The target is a CYTH domain-containing protein from Beijerinckiaceae.

Target sequence: MSFEIERKFLVTGDSWRHAIIDSDLIRDGVVSEHNGAKVRVRLGQRAAWLTVKTDRAGPSRLEYEYEIPRADAEDMLVHICDDKIFEKTRYQVLHGGNTWQVDVYDGRLSGIVLAEIELQSENQAFEIPEWVGQEVTYHPHFHKRHIGRLCHDAGRPLTVAELLDERAEGGVASDAARLAG

Starting minibinder: MSVKEKIKALMKLADDNSDDEQMRVLYKVLLFMLENLEDGEISEDKAKAFARIMERLVDRIMEKKEKKKKKKR

Predicted complex (target, then binder):
Amino acid sequence: MSFEIERKFLVTGDSWRHAIIDSDLIRDGVVSEHNGAKVRVRLGQRAAWLTVKTDRAGPSRLEYEYEIPRADAEDMLVHICDDKIFEKTRYQVLHGGNTWQVDVYDGRLSGIVLAEIELQSENQAFEIPEWVGQEVTYHPHFHKRHIGRLCHDAGRPLTVAELLDERAEGGVASDAARLAG
Amino acid sequence: MSVKEKIKALMKLADDNSDDEQMRVLYKVLLFMLENLEDGEISEDKAKAFARIMERLVDRIMEKKEKKKKKKR
Repeated sequence: MSFEIERKFLVTGDSWRHAIIDSDLIRDGVVSEHNGAKVRVRLGQRAAWLTVKTDRAGPSRLEYEYEIPRADAEDMLVHICDDKIFEKTRYQVLHGGNTWQVDVYDGRLSGIVLAEIELQSENQAFEIPEWVGQEVTYHPHFHKRHIGRLCHDAGRPLTVAELLDERAEGGVASDAARLAG
Repeated sequence: MSVKEKIKALMKLADDNSDDEQMRVLYKVLLFMLENLEDGEISEDKAKAFARIMERLVDRIMEKKEKKKKKKR
């Protein structure tokens, strides 16, 4: 169980690629989602995980994560998550003494590249790389569950420009208020 | 045994072993799936596949706990 403080940004250009120190090809599947809580399976190249994200009354969310055999994760993806699978390559990227995660999405989310940095406090200062663009930490359309749902509802991949635009989904404003809390 | 009964039995086993962090996580996973099955959010066929996978995970944890007991004693 942990509480995470992270900031999320759009990515500009390709200069971050020269500072990659690790990568992992990831397939995420939603096993179950109910009342804002969800169970996710994640299949990486070397390991796999089962994650529970719980929705609690109030501002905090609990996360529990358990490493599982990759074969079991593959079974869940095939038999349970078949239409809710998302693919990305996650790169670990060094800059200014910090390690950033740059996620390059594939498949139905192709064209989306997001950078994340995990912080020890909300007010932690960190150097902003030149390849970091607009912050989308609190933008409703860039929360992981919403990106997938928006693209599924549209029946096609959405671009970053479409995700920034409220016209991609009429109900996003109400979900944004719940996500921001 | 029905899928619901199997999920509940696995929940009981996980709860009885809640000193293990993995069992606590699996309990929460099983609970969410049971709720989705009861609410009609997941089909019985998917719930059956889920229950088989969870049983394998629970069995692996129980086997590891038994090996640790034998090595320590």

All structures and outcomes here are computed predictions, and none has been tested by experiment.

Round 1 makes the binder mutations F50L and I61A, both in helix 3. F50 only grazes target V31 and I80, while I61 rests on target Y66. Predicted binding is essentially unchanged, and the starting design remains the running best. L50 settles against target V31, M76 and I80, but A61 hardly reaches Y66, so a gain and a loss may cancel.

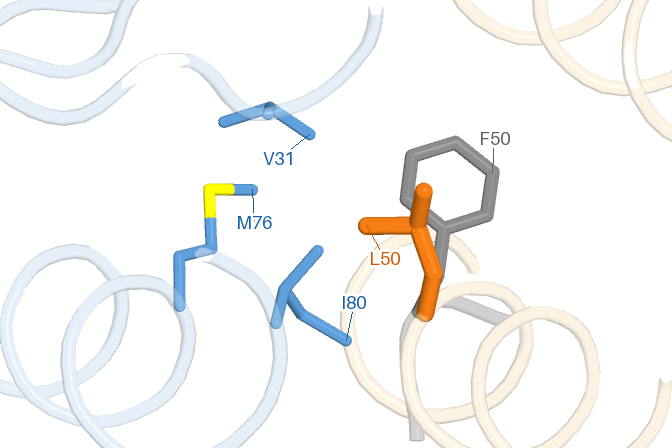
F50L beside target V31, M76 and I80, with the old side chain in gray, the new one in orange and target residues in blue. Throughout, dashed lines are the polar contacts of just the one model drawn; the description keeps to bonds found in a majority of the models.

Round 2 pairs L57R with I61V. In helix 3, L57 lies against target Y66, I68 and P69, and I61 shares the tyrosine. The variant comes out behind in the prediction and cannot be placed reliably on the target. A charged arginine plausibly suits this nonpolar patch poorly, though the valine may contribute.

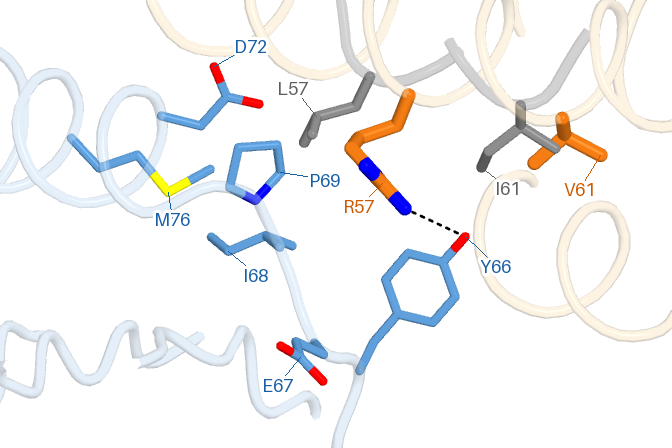
L57R and I61V near target Y66, I68, P69 and D72.

Round 3 introduces Q22H and N36H into helix 2. Q22 touches target Y66, while N36 hydrogen-bonds to target S32 and leans on target H34. Predicted affinity falls. The histidines keep the tyrosine contact and the hydrogen bond, but the H34 contact disappears, which may account for part of the loss.

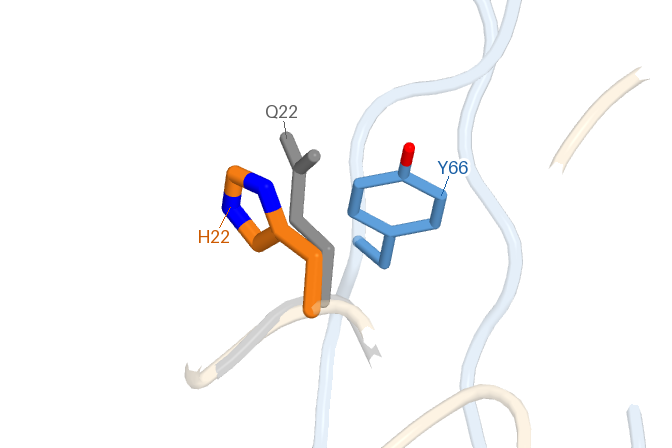
Q22H next to target Y66.

Round 4 combines L26M with F50L. L26, in helix 2, sits on target Y66, and F50 is at the edge of target V31 and I80. The pair scores level with the running best and is not kept. Methionine preserves the tyrosine contact and L50 again reaches target M76, so the leucine's closer packing seems insufficient here.

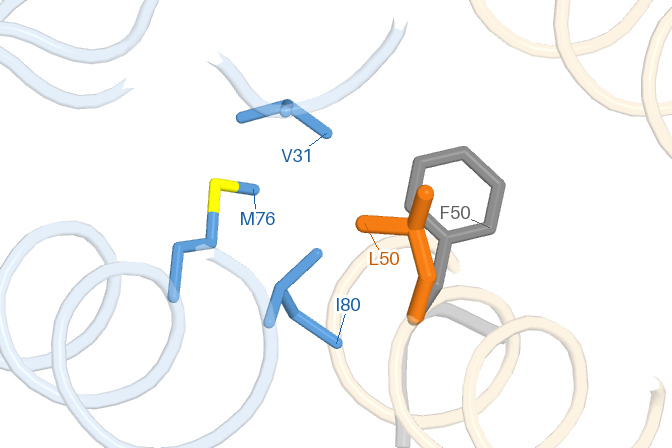
F50L with target V31, M76 and I80.

In round 5, F50L is joined by F32V, which replaces a helix 2 ring resting on target A37 and V39. Predicted binding is improved, and both mutations enter the running best. V32 contacts target S32, E33 and V39, L50 packs as in earlier rounds, and binder E35 now meets target H34. The smaller side chain may let the helix sit closer to the target strand. Since F50L brought no gain with other partners, valine is the likelier cause, although it is never tested alone.

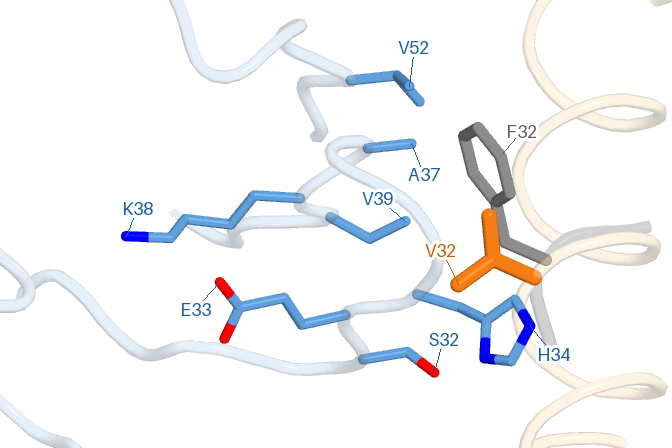
F32V among target S32, E33, A37 and V39.

Round 6 tries E21D and K46Y. E21, in helix 2, just brushes target M1, whereas K46, in helix 3, forms a salt bridge with target D82. Predicted affinity falls sharply, and no dependable binding mode emerges. Tyrosine cannot replace the lysine's charge, and aspartate favors helices less than glutamate, so either could be responsible.

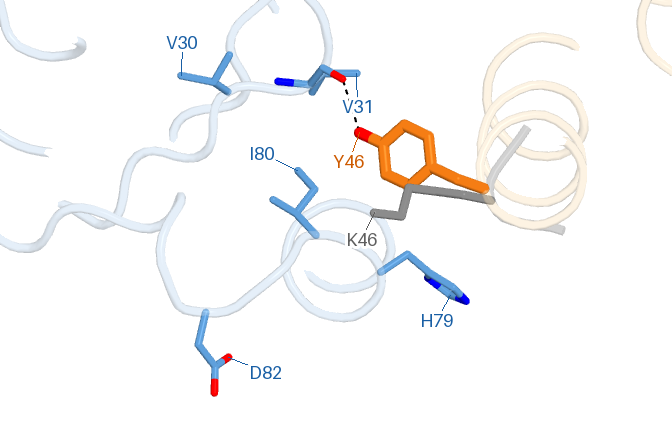
K46Y near target H79, I80 and D82.

Round 7 brings M54I and L57V to helix 3. M54 makes marginal contact with target M76, and L57 now lies on target Y66, I68 and D72. This design scores far below the running best, with its placement uncertain. Both new residues branch close to the backbone, which may strain the helix, and valine has less reach than leucine.

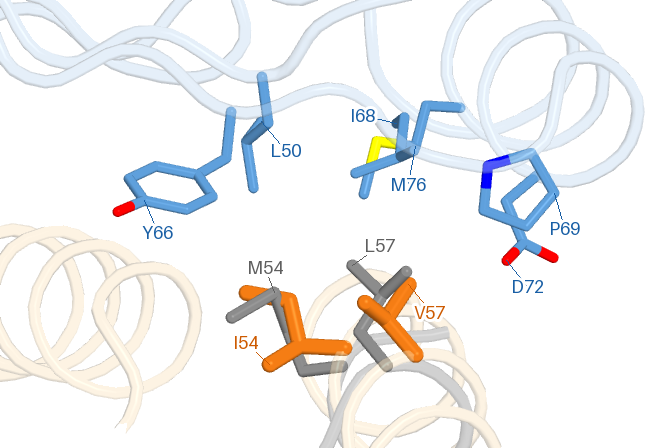
L57V and M54I facing target Y66, I68, D72 and M76.

Round 8 couples E21D, at the fringe near target M1, with R56K. From helix 3, R56 forms salt bridges to both target D72 and D75. The pair is predicted to destabilize the complex severely, and the model finds no convincing arrangement. Lysine keeps the charge but may span two carboxylates less well than arginine's broad tip. E21D also appears in round 6, however, and could underlie both losses.

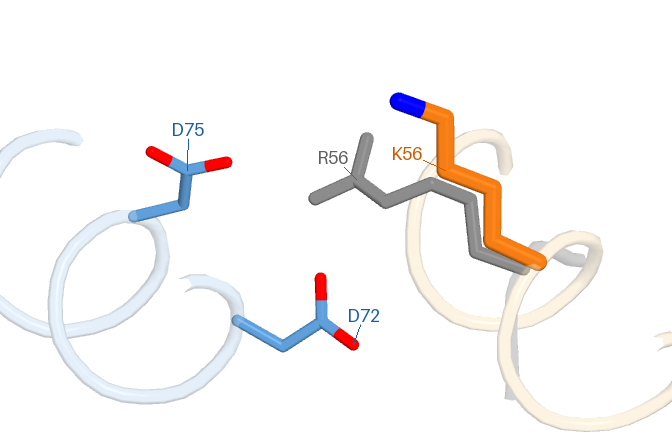
R56K, overlaid on the earlier design's pose, with target D72 and D75.

Round 9 makes L26V, N36H and A49F. L26 touches target Y66, N36 bonds to target S32, and A49, in helix 3, scarcely reaches target H79 and I80. Predicted affinity holds about steady, and the running best stays. F49 covers target D75, H79 and I80. H36 keeps the S32 bond, packs more widely and adds a hydrogen bond to the backbone of target H34. V26 loses steady contact, which perhaps offsets these additions.

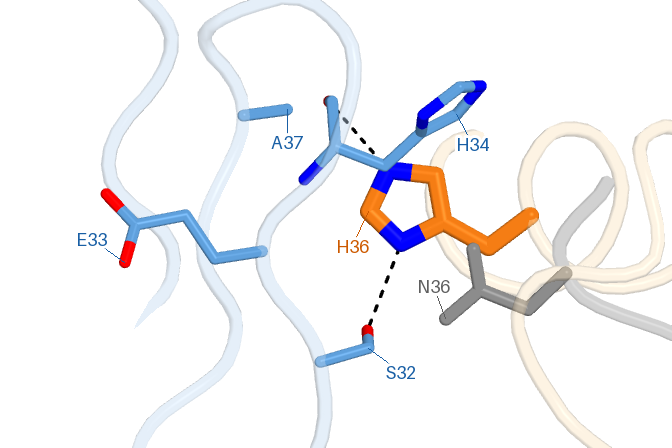
N36H alongside target S32, E33, H34 and A37.

Round 10 shortens two helix 3 isoleucines with I53V and I61V. I53 contacts target D72, D75 and M76, and I61 contacts target Y66. Predicted binding is reduced. V53 gives up D75, and V61 only skims the tyrosine. Because the still smaller alanine was tolerated at 61 in round 1, thinner packing at 53 is a plausible cause, though valine at 61 has now featured in two losses.

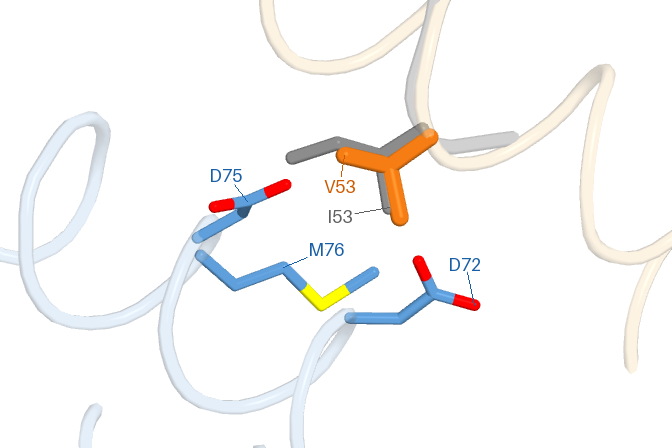
I53V opposite target D72, D75 and M76.

Round 11 enlarges two helix 2 residues through V32L and N36Y. V32 nestles against target S32, E33 and V39, and N36 supplies the hydrogen bond to that serine. The variant comes out far behind in the prediction. L32 reverts to the phenylalanine's partners, target A37 and V39, while Y36 touches the serine without bonding to it. Added bulk and the missing bond probably both matter.

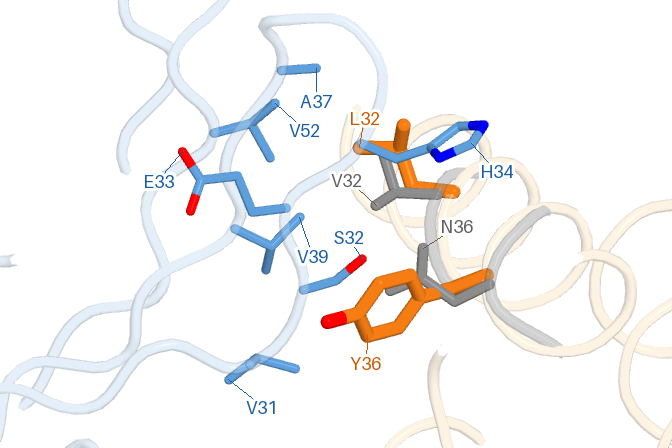
V32L and N36Y near target S32, E33, A37 and V39.

Round 12 tests E21A and V25L in helix 2, where E21 is barely within reach of target M1 and V25 rests on target Y64. The prediction shows no appreciable change, so neither is retained. A21 has no lasting contact, while L25 spreads across target V52, Y64, E65 and Y66. The contacts do not explain why this wider footprint brings no gain.

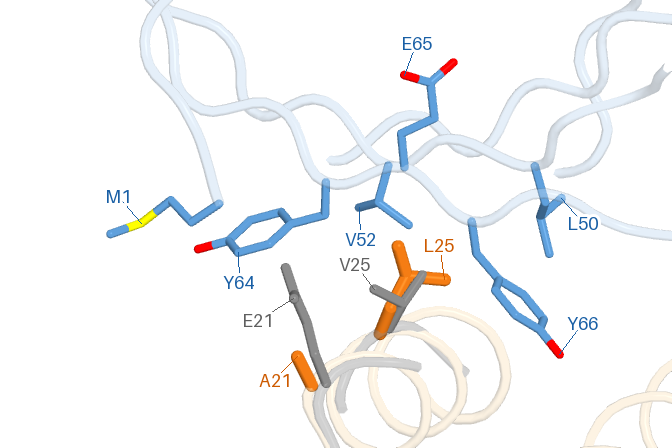
V25L and E21A with target M1, V52, Y64, E65 and Y66.

Round 13 consists of Q22N, I53L and R60A. Q22 meets target Y66, and I53 meets target D72, D75 and M76. R60, in helix 3, touches target P69 and pairs with D72. Predicted binding is greatly reduced, and the binder's position becomes doubtful. Leucine's different branching may fit poorly at 53, but without reliable contacts the three effects cannot be separated.

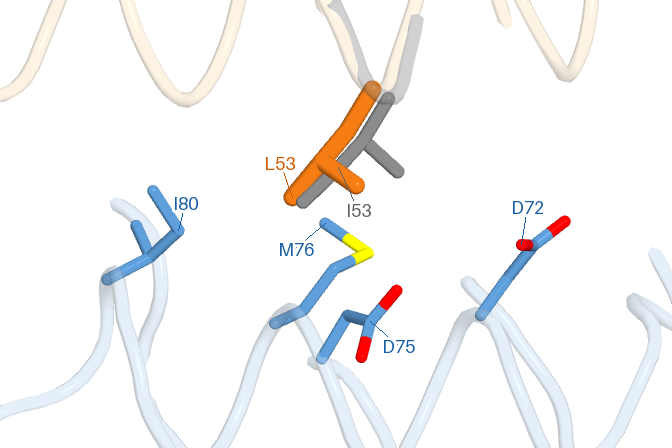
I53L near target D72, D75, M76 and I80.

Round 14 applies K28E and L57A. K28, in helix 2, lies along target Y64, and L57 spans target Y66, I68 and D72. Predicted affinity falls steeply. E28 makes no persistent contact, and A57 retains only the tyrosine. Lost packing at both sites is the likely reason, and every variant lacking L57 so far has scored lower.

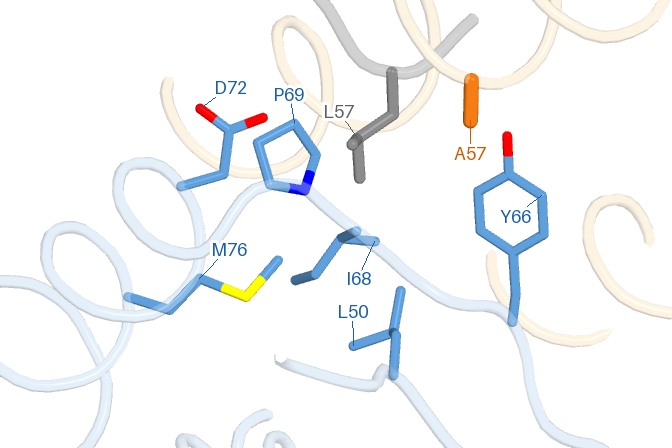
L57A facing target Y66, I68, P69 and D72.

Round 15 changes helix 2 with Q22R and E35N, whose original residues touch target Y66 and H34, respectively. The design scores above the running best and replaces it. Both new residues keep the same partners, so the contacts offer no explanation. Arginine may interact favorably with the aromatic ring, or a more positive binder may suit this acidic target.

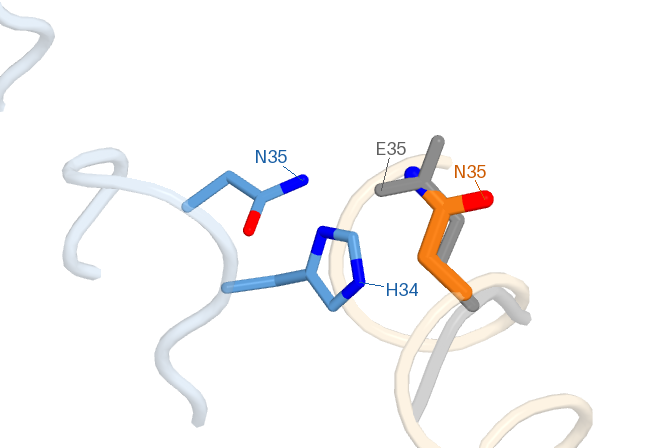
Binder E35N beside the target's H34 and N35.

Round 16 makes K28L, N36E and R60V. K28 now lies on target V52 and Y64, and N36 bonds to target S32 and the backbone of target E33. R60 still contacts target P69 and D72. Together the mutations are predicted to stabilize the complex, and all three are kept. L28 covers the same two residues, and E36 retains only the S32 bond. V60 has no steady contact, while binder V25, D39 and K46 gain packing on target E65, H34 and I80, respectively. Leucine probably suits its nonpolar patch better than lysine, though no single mutation can be credited. The salt bridge from position 60 appears dispensable here, so its loss alone is unlikely to explain round 13.

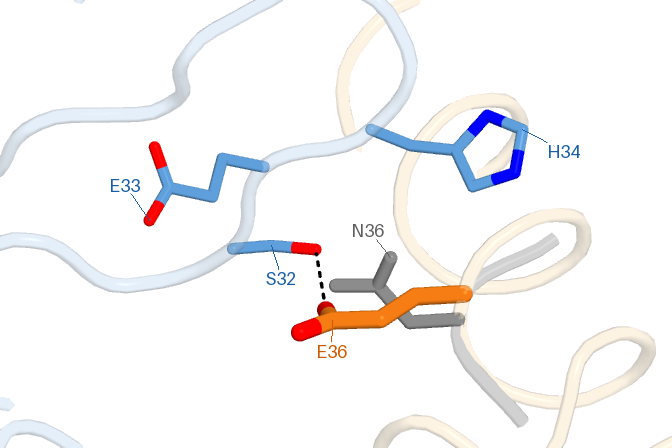
N36E with target S32, E33 and H34.

The best design overall carries Q22R, K28L, F32V, E35N, N36E, F50L and R60V. Its interface is confidently modelled, and it comes out far ahead of the start in the prediction.

Final sequence: MSVKEKIKALMKLADDNSDDERMRVLYLVLLVMLNELEDGEISEDKAKALARIMERLVDVIMEKKEKKKKKKR

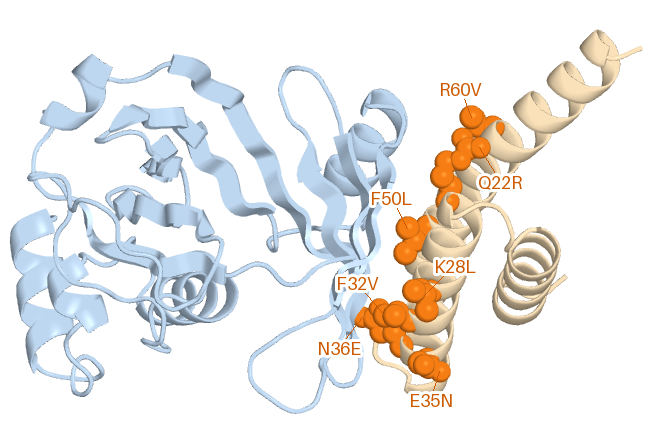
The final complex, with the target pale blue, the binder pale orange and the mutated side chains as orange spheres.

For this target, the predictions favor two helices with a fitted nonpolar face and polar contacts at its edges. On binder helix 2, V25, L26, L28 and V29 cover the target strands around V39, L50, V52, Y64 and Y66, with binder R22 also on Y66. Position 32 does best with a small valine. Position 36 appears to need a hydrogen bond to target S32, which several side chains can make, while binder N35 and D39 engage target H34.

On binder helix 3, the predictions favor aliphatic side chains: L50 on target V31 and I80, I53 on target M76, and L57 on target I68. Beside them, binder K46 pairs with target D82, and binder R56 with target D72 and D75.

The changes to avoid, with the caution that each was tested alongside others, are replacing I53 or L57, disturbing those two basic residues, adding bulk at 32 together with tyrosine at 36, and placing aspartate at 21, glutamate at 28 or valine at 61. Extra contacts from larger residues at 25 or 49 bring no net predicted gain in the combinations tried.